A surface that mixes exposed carboxylates with leucine and phenylalanine side chains poses a double problem: a binder must cover the nonpolar groups without stranding the charges away from water. The site considered here, on coenzyme PQQ synthesis protein D (PqqD) from Demequina, is of this kind. Every structure and effect on binding below is predicted by computation, not measured in a laboratory.

Target sequence: MIPDDALVTATWDDLIERDGQALALSGNDVSLLSELATAAVLFCAEGDATVSAIAAHLEELFGAPEGADTSAAVREVLTTLQNRGVVSITG

Starting antibody Fv: VH: QVQLQQPGAELVKPGASVRLSCKASGYTPKSNHRYWVRQRPGQGLQSIGGIYTYNDSTNFNERFKTKATLTVDKSSSIAYLQLNSLTSEDSAVYYCTRRQVTLTGGIEEYWGQGTLVTVSA VL: DIQMTQTTSSLSASLGDRVTISCRASQDVGNNLNWYQQKPDGTVKLLIYYVSNLQSGVSSRFSGSGSGTDYSLTIKNLEQEDIATYFCQQDVLGQWTFGGGTKLEIK

This is the structural model for those sequences.
Amino acid sequence: MIPDDALVTATWDDLIERDGQALALSGNDVSLLSELATAAVLFCAEGDATVSAIAAHLEELFGAPEGADTSAAVREVLTTLQNRGVVSITG
Amino acid sequence: QVQLQQPGAELVKPGASVRLSCKASGYTPKSNHRYWVRQRPGQGLQSIGGIYTYNDSTNFNERFKTKATLTVDKSSSIAYLQLNSLTSEDSAVYYCTRRQVTLTGGIEEYWGQGTLVTVSA
Amino acid sequence: DIQMTQTTSSLSASLGDRVTISCRASQDVGNNLNWYQQKPDGTVKLLIYYVSNLQSGVSSRFSGSGSGTDYSLTIKNLEQEDIATYFCQQDVLGQWTFGGGTKLEIK
């Protein structure tokens, strides 16, 4: 389980965003990111961020749905981004 | 509850411009999209374009790039579509929409009832 | 613009039938493929998002599948309420394009 104070660092080589969705280049791989993943990545592009800071940012943008496990959703997004080489999680 | 309110009809003359309004009521997250879709009589749905209200970036389907302008008044939550140089080919129902991705990856999407635009001499 | 093609413009079926509506994109749209229903009164609603996810309140009789450029919507156990026109729609990078629509009639 990724801890709330883990540090997330952007590791993409290039990024093109249009209307809330981004294409990310990492090595030779191009990934079309979801809107949630795009928002997380753009937040980290302004500087390294903790998991909890990313979660707060996503909740501000998209709202926190009642009864939903926000932490699980955020960790799933970050795990996918790390697996694609778009972010690195340390902590 | 979220609702999108559009005027029912507009009658305009060829060559004129029209500005269609779409007011969203209820909760509106910061990260949402407003899209416009038209439907000519007996035809399918044709996307005009959209505006991402977080940063006001717009996109237009190619045939509408020079015909349409999109804006949003964020304080009133009213989206506007302006159409220029109207011809009879622009007679259609114009729908507005609001779409937002939820934090769990789902979609919330709402459609107005449409504005019937009639272009007639 | 990405072009979306529904080659079947009209389809007639009986109550209780299973029908499949096809949609082809001019290029790979991945998961950015949705399905809409327009009732005869003009009401439009989203049925399926990201290829196969049912929107809240949509019957499990609807399902979606596909990848790359080829996608389909399946409606099983047809009911009278399913009389509508069905559109596929892509939304890659925030741009929308609809297919031409498939009108479903119950015979």

Residues are numbered sequentially along each chain, not by an antibody scheme. Each variant is built on, and compared with, the best design so far.

With heavy-chain Tyr52→Val and Val101→Leu, predicted affinity falls sharply. Tyr52 in CDR-H2 originally lies against target Asp19 and Gly20, and Val101 in CDR-H3 against target Glu35 and Leu36. The variant yields no reliable complex, so its contacts cannot say which edit is responsible.

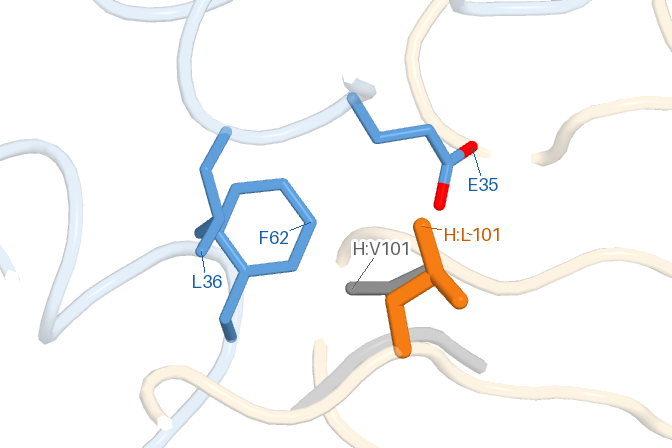
Heavy-chain Val101→Leu beside target Glu35, Leu36 and Phe62, with the old side chain gray, the new one orange and target residues blue. Throughout, dashed lines are the polar contacts of just the one model drawn; only those that persist from model to model count as bonds in the text.

Heavy-chain Leu103→Ile with light-chain Asn32→Tyr outperforms the starting design in silico. Ile103 keeps the leucine's contacts with target Leu58, Glu59 and Thr70. In CDR-L1, where asparagine only grazes target Gln21 and Leu32, tyrosine packs against both and hydrogen-bonds to Gln21. Its longer reach plausibly supplies the gain, although the edits are not separated. Both carry forward.

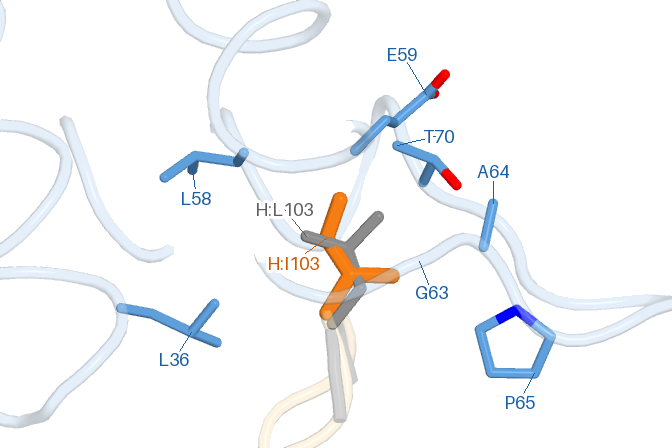
Heavy-chain Leu103→Ile among target Leu58, Glu59, Pro65 and Thr70.

Heavy-chain Ser31→Asp plus light-chain Leu93→Gly is strongly disfavored by the calculation. Asp31 in CDR-H1 retains the serine's backbone hydrogen bond to target Leu61 and its packing with Leu61 and Phe62. However, it brings a negative charge near target Glu35, which loses its hydrogen bond to heavy-chain His33. In CDR-L3, glycine gives up the leucine's packing against target Gln21 and Leu32 and its backbone bond to Gln21. Repulsion and lost burial may both contribute.

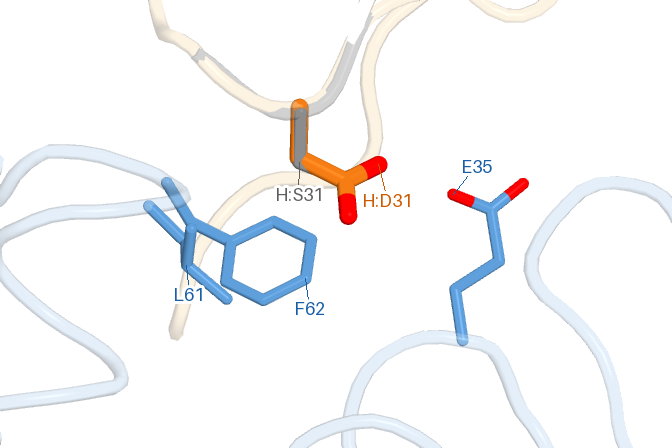
Heavy-chain Ser31→Asp with target Glu35, Leu61 and Phe62.

Computed binding goes down steeply with heavy-chain Gly105→Leu and light-chain Tyr32→Leu. Leu105 rests on target Leu36, which glycine only brushes, but heavy-chain Val101 loses that contact, suggesting displacement rather than added coverage. The light-chain leucine still meets target Leu32 but forfeits the tyrosine's packing and hydrogen bond with target Gln21. A new backbone bond from light-chain Asp91 to Gln21 evidently does not compensate.

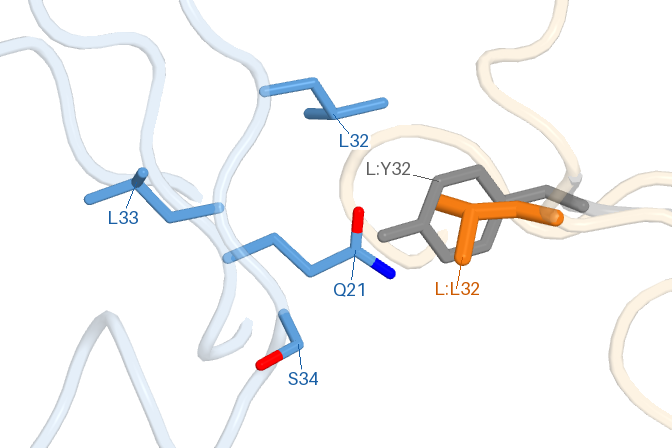
Light-chain Tyr32→Leu near target Gln21 and Leu32.

A variant combining heavy-chain Ser31→Gln with light-chain Tyr32→Val and Leu93→Lys underperforms badly in silico. The original residues engage target Leu61 and Phe62 from the heavy chain, and target Gln21 and Leu32 from the light chain. No dependable binding geometry emerges, perhaps because both patches are disturbed at once.

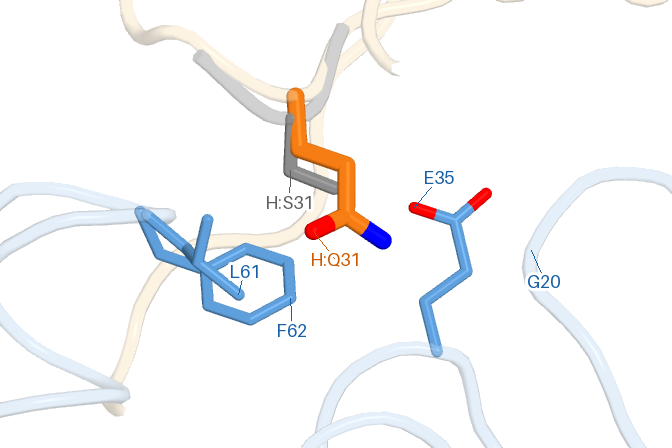
Heavy-chain Ser31→Gln near target Glu35, Leu61 and Phe62.

The heavy-chain pair Ile103→Asp and Gly105→Ile is computed to be highly unfavorable, and its placement on the target is uncertain. Aspartate replaces a hydrocarbon lying against target Leu58, Glu59 and Thr70, where a carboxylate would probably be both poorly hydrated and repelled. Isoleucine may also crowd the glycine's position beside target Leu36.

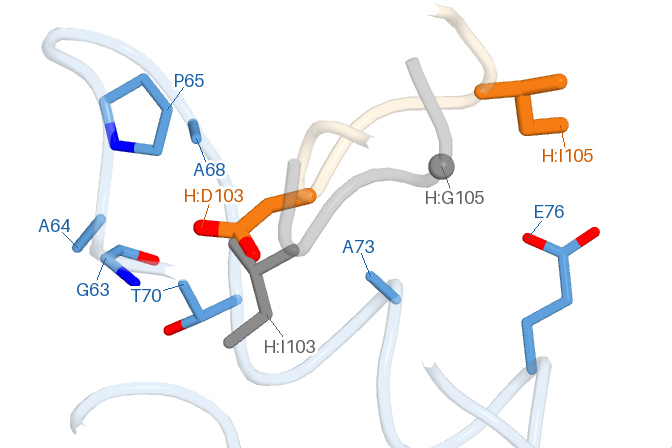
Heavy-chain Ile103→Asp and Gly105→Ile with target Pro65, Thr70, Ala73 and Glu76.

Under heavy-chain Ser31→Asn and Tyr54→Phe, predicted affinity falls. Phe54 touches target Leu61 as the tyrosine does, but Asn31 loses the serine's contact with target Phe62 and its backbone bond to Leu61. Heavy-chain Lys30 also loses a backbone bond to Leu61, while heavy-chain Pro29 and Val101 part from target Phe62 and Leu36, respectively. The pattern suggests that CDR-H1 sits less snugly.

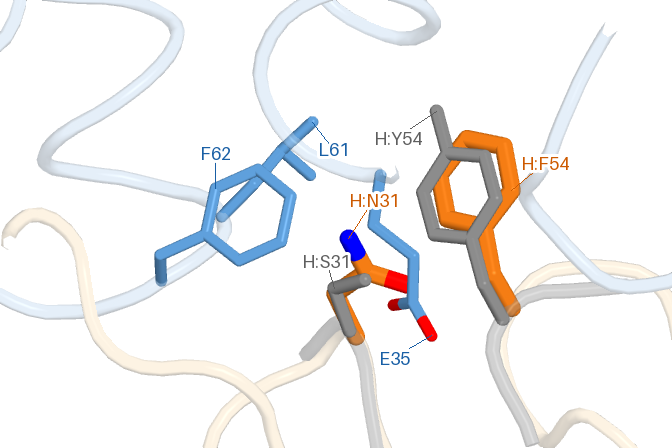
Heavy-chain Ser31→Asn and Tyr54→Phe with target Glu35, Leu61 and Phe62.

Heavy-chain Ser31→Ile and Ile103→His, together with light-chain Leu93→Ala, are heavily disfavored by the calculation. The antibody docks differently, and all three positions leave their former partners. Ile31 now meets target Phe43 and His57, His103 forms a backbone bond with target Thr50, and Ala93 merely skims target Glu59 and Glu60. Such a rearrangement says little about any single edit.

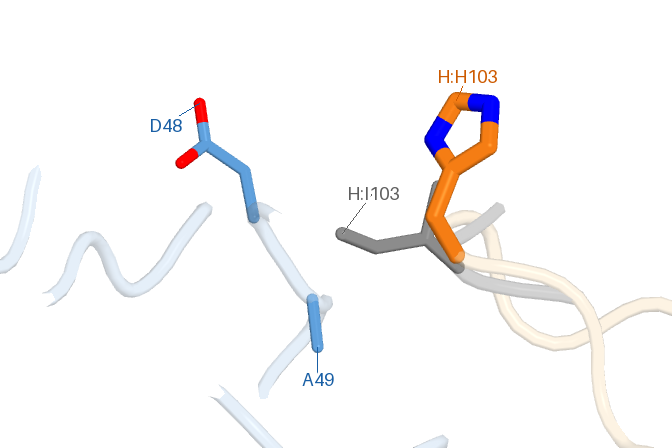
Heavy-chain Ile103→His near target Asp48 and Ala49, with the old binder superimposed on the new pose.

Computed binding goes down with heavy-chain Tyr52→Leu and light-chain Tyr32→Phe. Leu52 keeps the tyrosine's contact with target Asp19 but not with Gly20. Phe32 still covers target Gln21 and Leu32 but, lacking a hydroxyl, loses the hydrogen bond to Gln21. Either loss could matter.

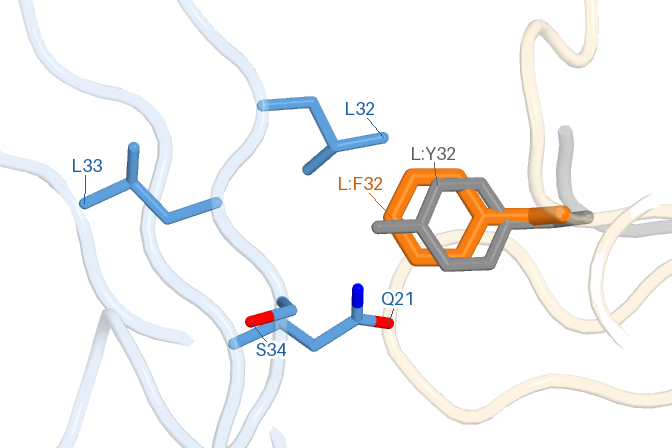
Light-chain Tyr32→Phe beside target Gln21 and Leu32.

Three heavy-chain edits, Ser31→Tyr, His33→Tyr and Val101→Trp, are computed to be very unfavorable. The original residues cluster around target Glu35 and Phe62, with His33 hydrogen-bonded to Glu35 and Val101 touching both. Three larger aromatic groups may overfill this space, though there is no trustworthy complex to confirm it.

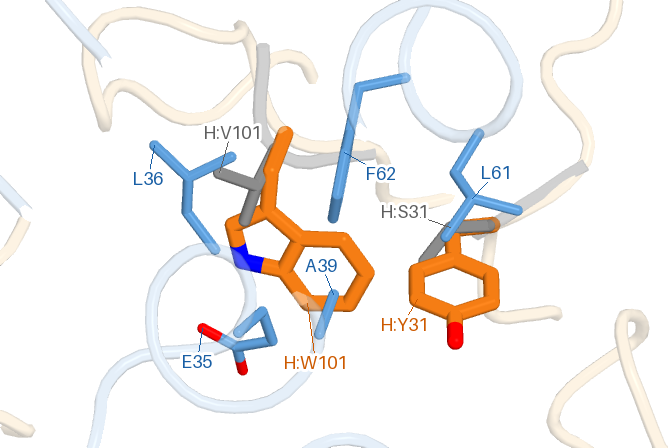
Heavy-chain Ser31→Tyr and Val101→Trp with target Glu35, Leu36, Leu61 and Phe62.

Predicted affinity falls far with heavy-chain Val101→Arg and light-chain Gly94→Arg, and the binding mode is unresolved. Val101 adjoins target Glu35 but also the nonpolar Leu36 and Phe62, while Gly94 lies at the fringe of target Asp19 and Gln21. A nearby carboxylate does not guarantee room for arginine, and either site may be too tight.

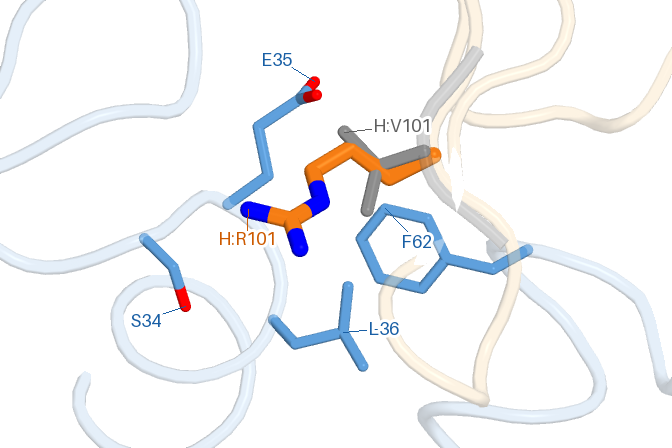
Heavy-chain Val101→Arg near target Glu35, Leu36 and Phe62.

Heavy-chain His33→Arg and Asn55→Leu, combined with light-chain Leu93→Phe, are favored by the calculation. Histidine touches target Asp19 and hydrogen-bonds to target Glu35, whereas arginine forms salt bridges with both and bonds to the Asp19 backbone. Phe93 preserves the leucine's contacts, including the backbone bond to target Gln21, and extends to target Arg18 and Leu23. Position 55 stays peripheral, near target Glu17, and heavy-chain Ile103 gains contact with target Val74. Charge pairing and broader burial are likely contributors, in unknown shares. All three edits carry forward.

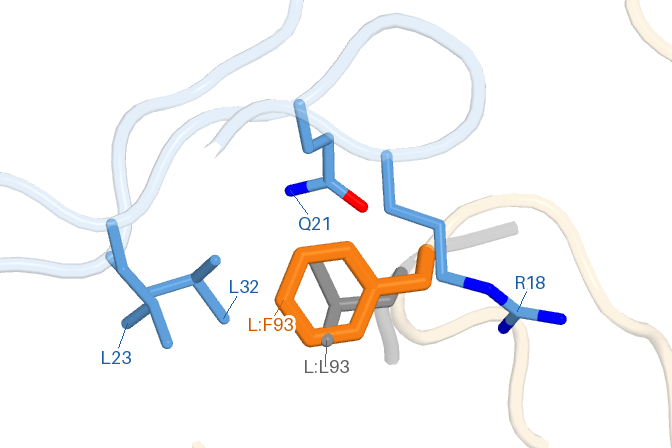
Light-chain Leu93→Phe among target Arg18, Gln21, Leu23 and Leu32.

With heavy-chain Tyr52→Leu and light-chain Gly30→Glu, computed binding goes up. Leu52 exchanges the tyrosine's packing on target Gly20 for glancing contacts, and heavy-chain Thr102 leaves target Pro65. Glu30 reaches target Leu32, presumably through its methylene groups, where glycine makes no steady contact. These changes do not clearly explain the gain. They do suggest that the earlier setback with Leu52 owed more to light-chain Tyr32→Phe, although the background now differs. Both edits are retained.

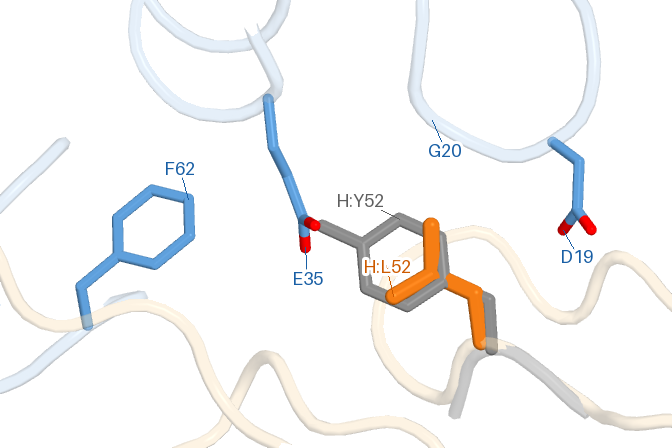
Heavy-chain Tyr52→Leu with target Asp19, Gly20, Glu35 and Phe62.

Heavy-chain Ser57→Pro and Asn59→Ser with light-chain Phe93→Trp underperform by a wide margin in silico. Both CDR-H2 hydrogen bonds to target Asp19 disappear: proline cannot donate one, and the shorter serine scarcely reaches. Trp93 keeps most of the phenylalanine's contacts but misses target Leu23. Despite added heavy-chain packing on target Glu60, Gly63 and Pro65, leaving Asp19 with fewer donors is probably costly.

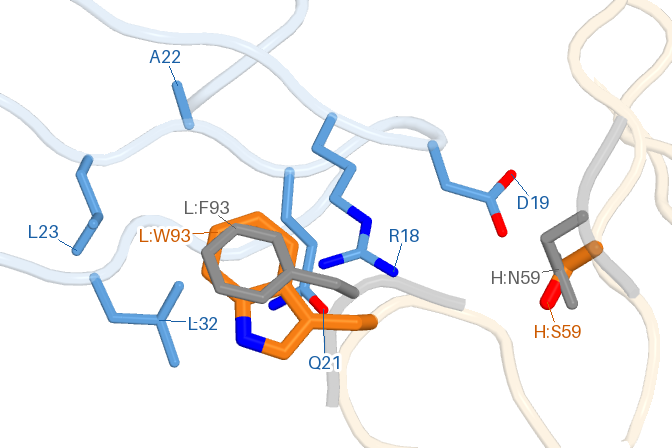
Light-chain Phe93→Trp and heavy-chain Asn59→Ser with target Arg18, Asp19, Gln21, Leu23 and Leu32.

For heavy-chain Pro29→Ile, Lys30→Trp and Tyr54→Phe, predicted affinity falls substantially. Ile29 loses the proline's contact with target Phe62. Trp30 still touches target Leu61 but lacks the lysine's backbone bond to it and its salt bridge with target Glu60. Phe54 stays against Leu61, while heavy-chain Val101 leaves target Leu36. The lost CDR-H1 anchors offer the simplest explanation, though Phe54 is never tested alone.

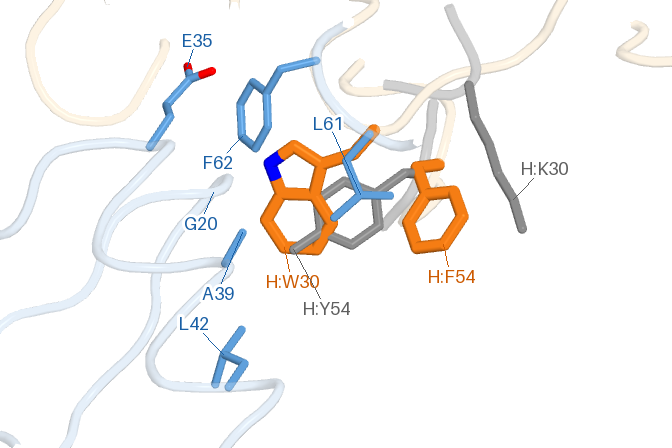
Heavy-chain Lys30→Trp and Tyr54→Phe near target Glu35, Leu61 and Phe62, with the old binder superimposed on the new pose.

The best design overall carries heavy-chain His33→Arg, Tyr52→Leu, Asn55→Leu and Leu103→Ile, and light-chain Gly30→Glu, Asn32→Tyr and Leu93→Phe. It far outperforms the starting design in silico, and its interface is modelled with confidence.

Final sequence: VH: QVQLQQPGAELVKPGASVRLSCKASGYTPKSNRRYWVRQRPGQGLQSIGGILTYLDSTNFNERFKTKATLTVDKSSSIAYLQLNSLTSEDSAVYYCTRRQVTITGGIEEYWGQGTLVTVSA VL: DIQMTQTTSSLSASLGDRVTISCRASQDVENYLNWYQQKPDGTVKLLIYYVSNLQSGVSSRFSGSGSGTDYSLTIKNLEQEDIATYFCQQDVFGQWTFGGGTKLEIK

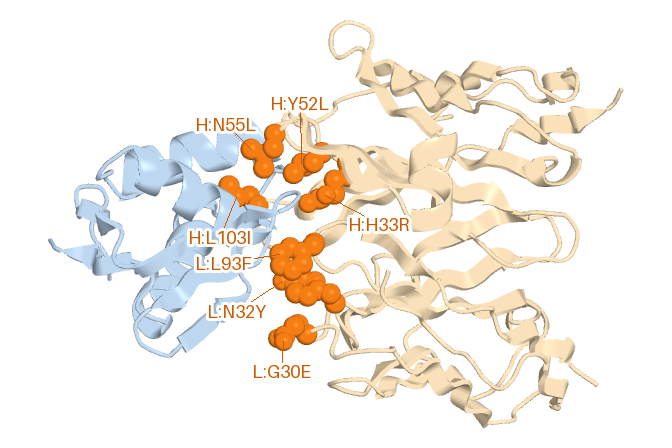
The final complex, with the target pale blue, the binder pale orange and side chains that differ from the start as orange spheres.

Because every variant combines edits, preferences at single positions remain inferences. Around the target's acids, the predictions favor heavy-chain Arg33 bridging Asp19 and Glu35, hydrogen-bond donors at heavy-chain 57 and 59 for Asp19, and heavy-chain Lys30 for Glu60. Against the target's helices, they favor compact heavy-chain Pro29 and Ser31 at Leu61 and Phe62, Val101 at Leu36 and Phe62, and an aliphatic residue at 103 between Leu58, Thr70 and Val74. Around target Gln21 and Leu32, they favor light-chain Tyr32, with its hydroxyl, and Phe93, with Glu30 at the edge.

The predictions disfavor variants that enlarge heavy-chain 31, 101 or 105, put a carboxylate at heavy-chain 31 or 103, shrink light-chain 32 or 93, or remove the polar partners of target Asp19, Gln21 and Glu60.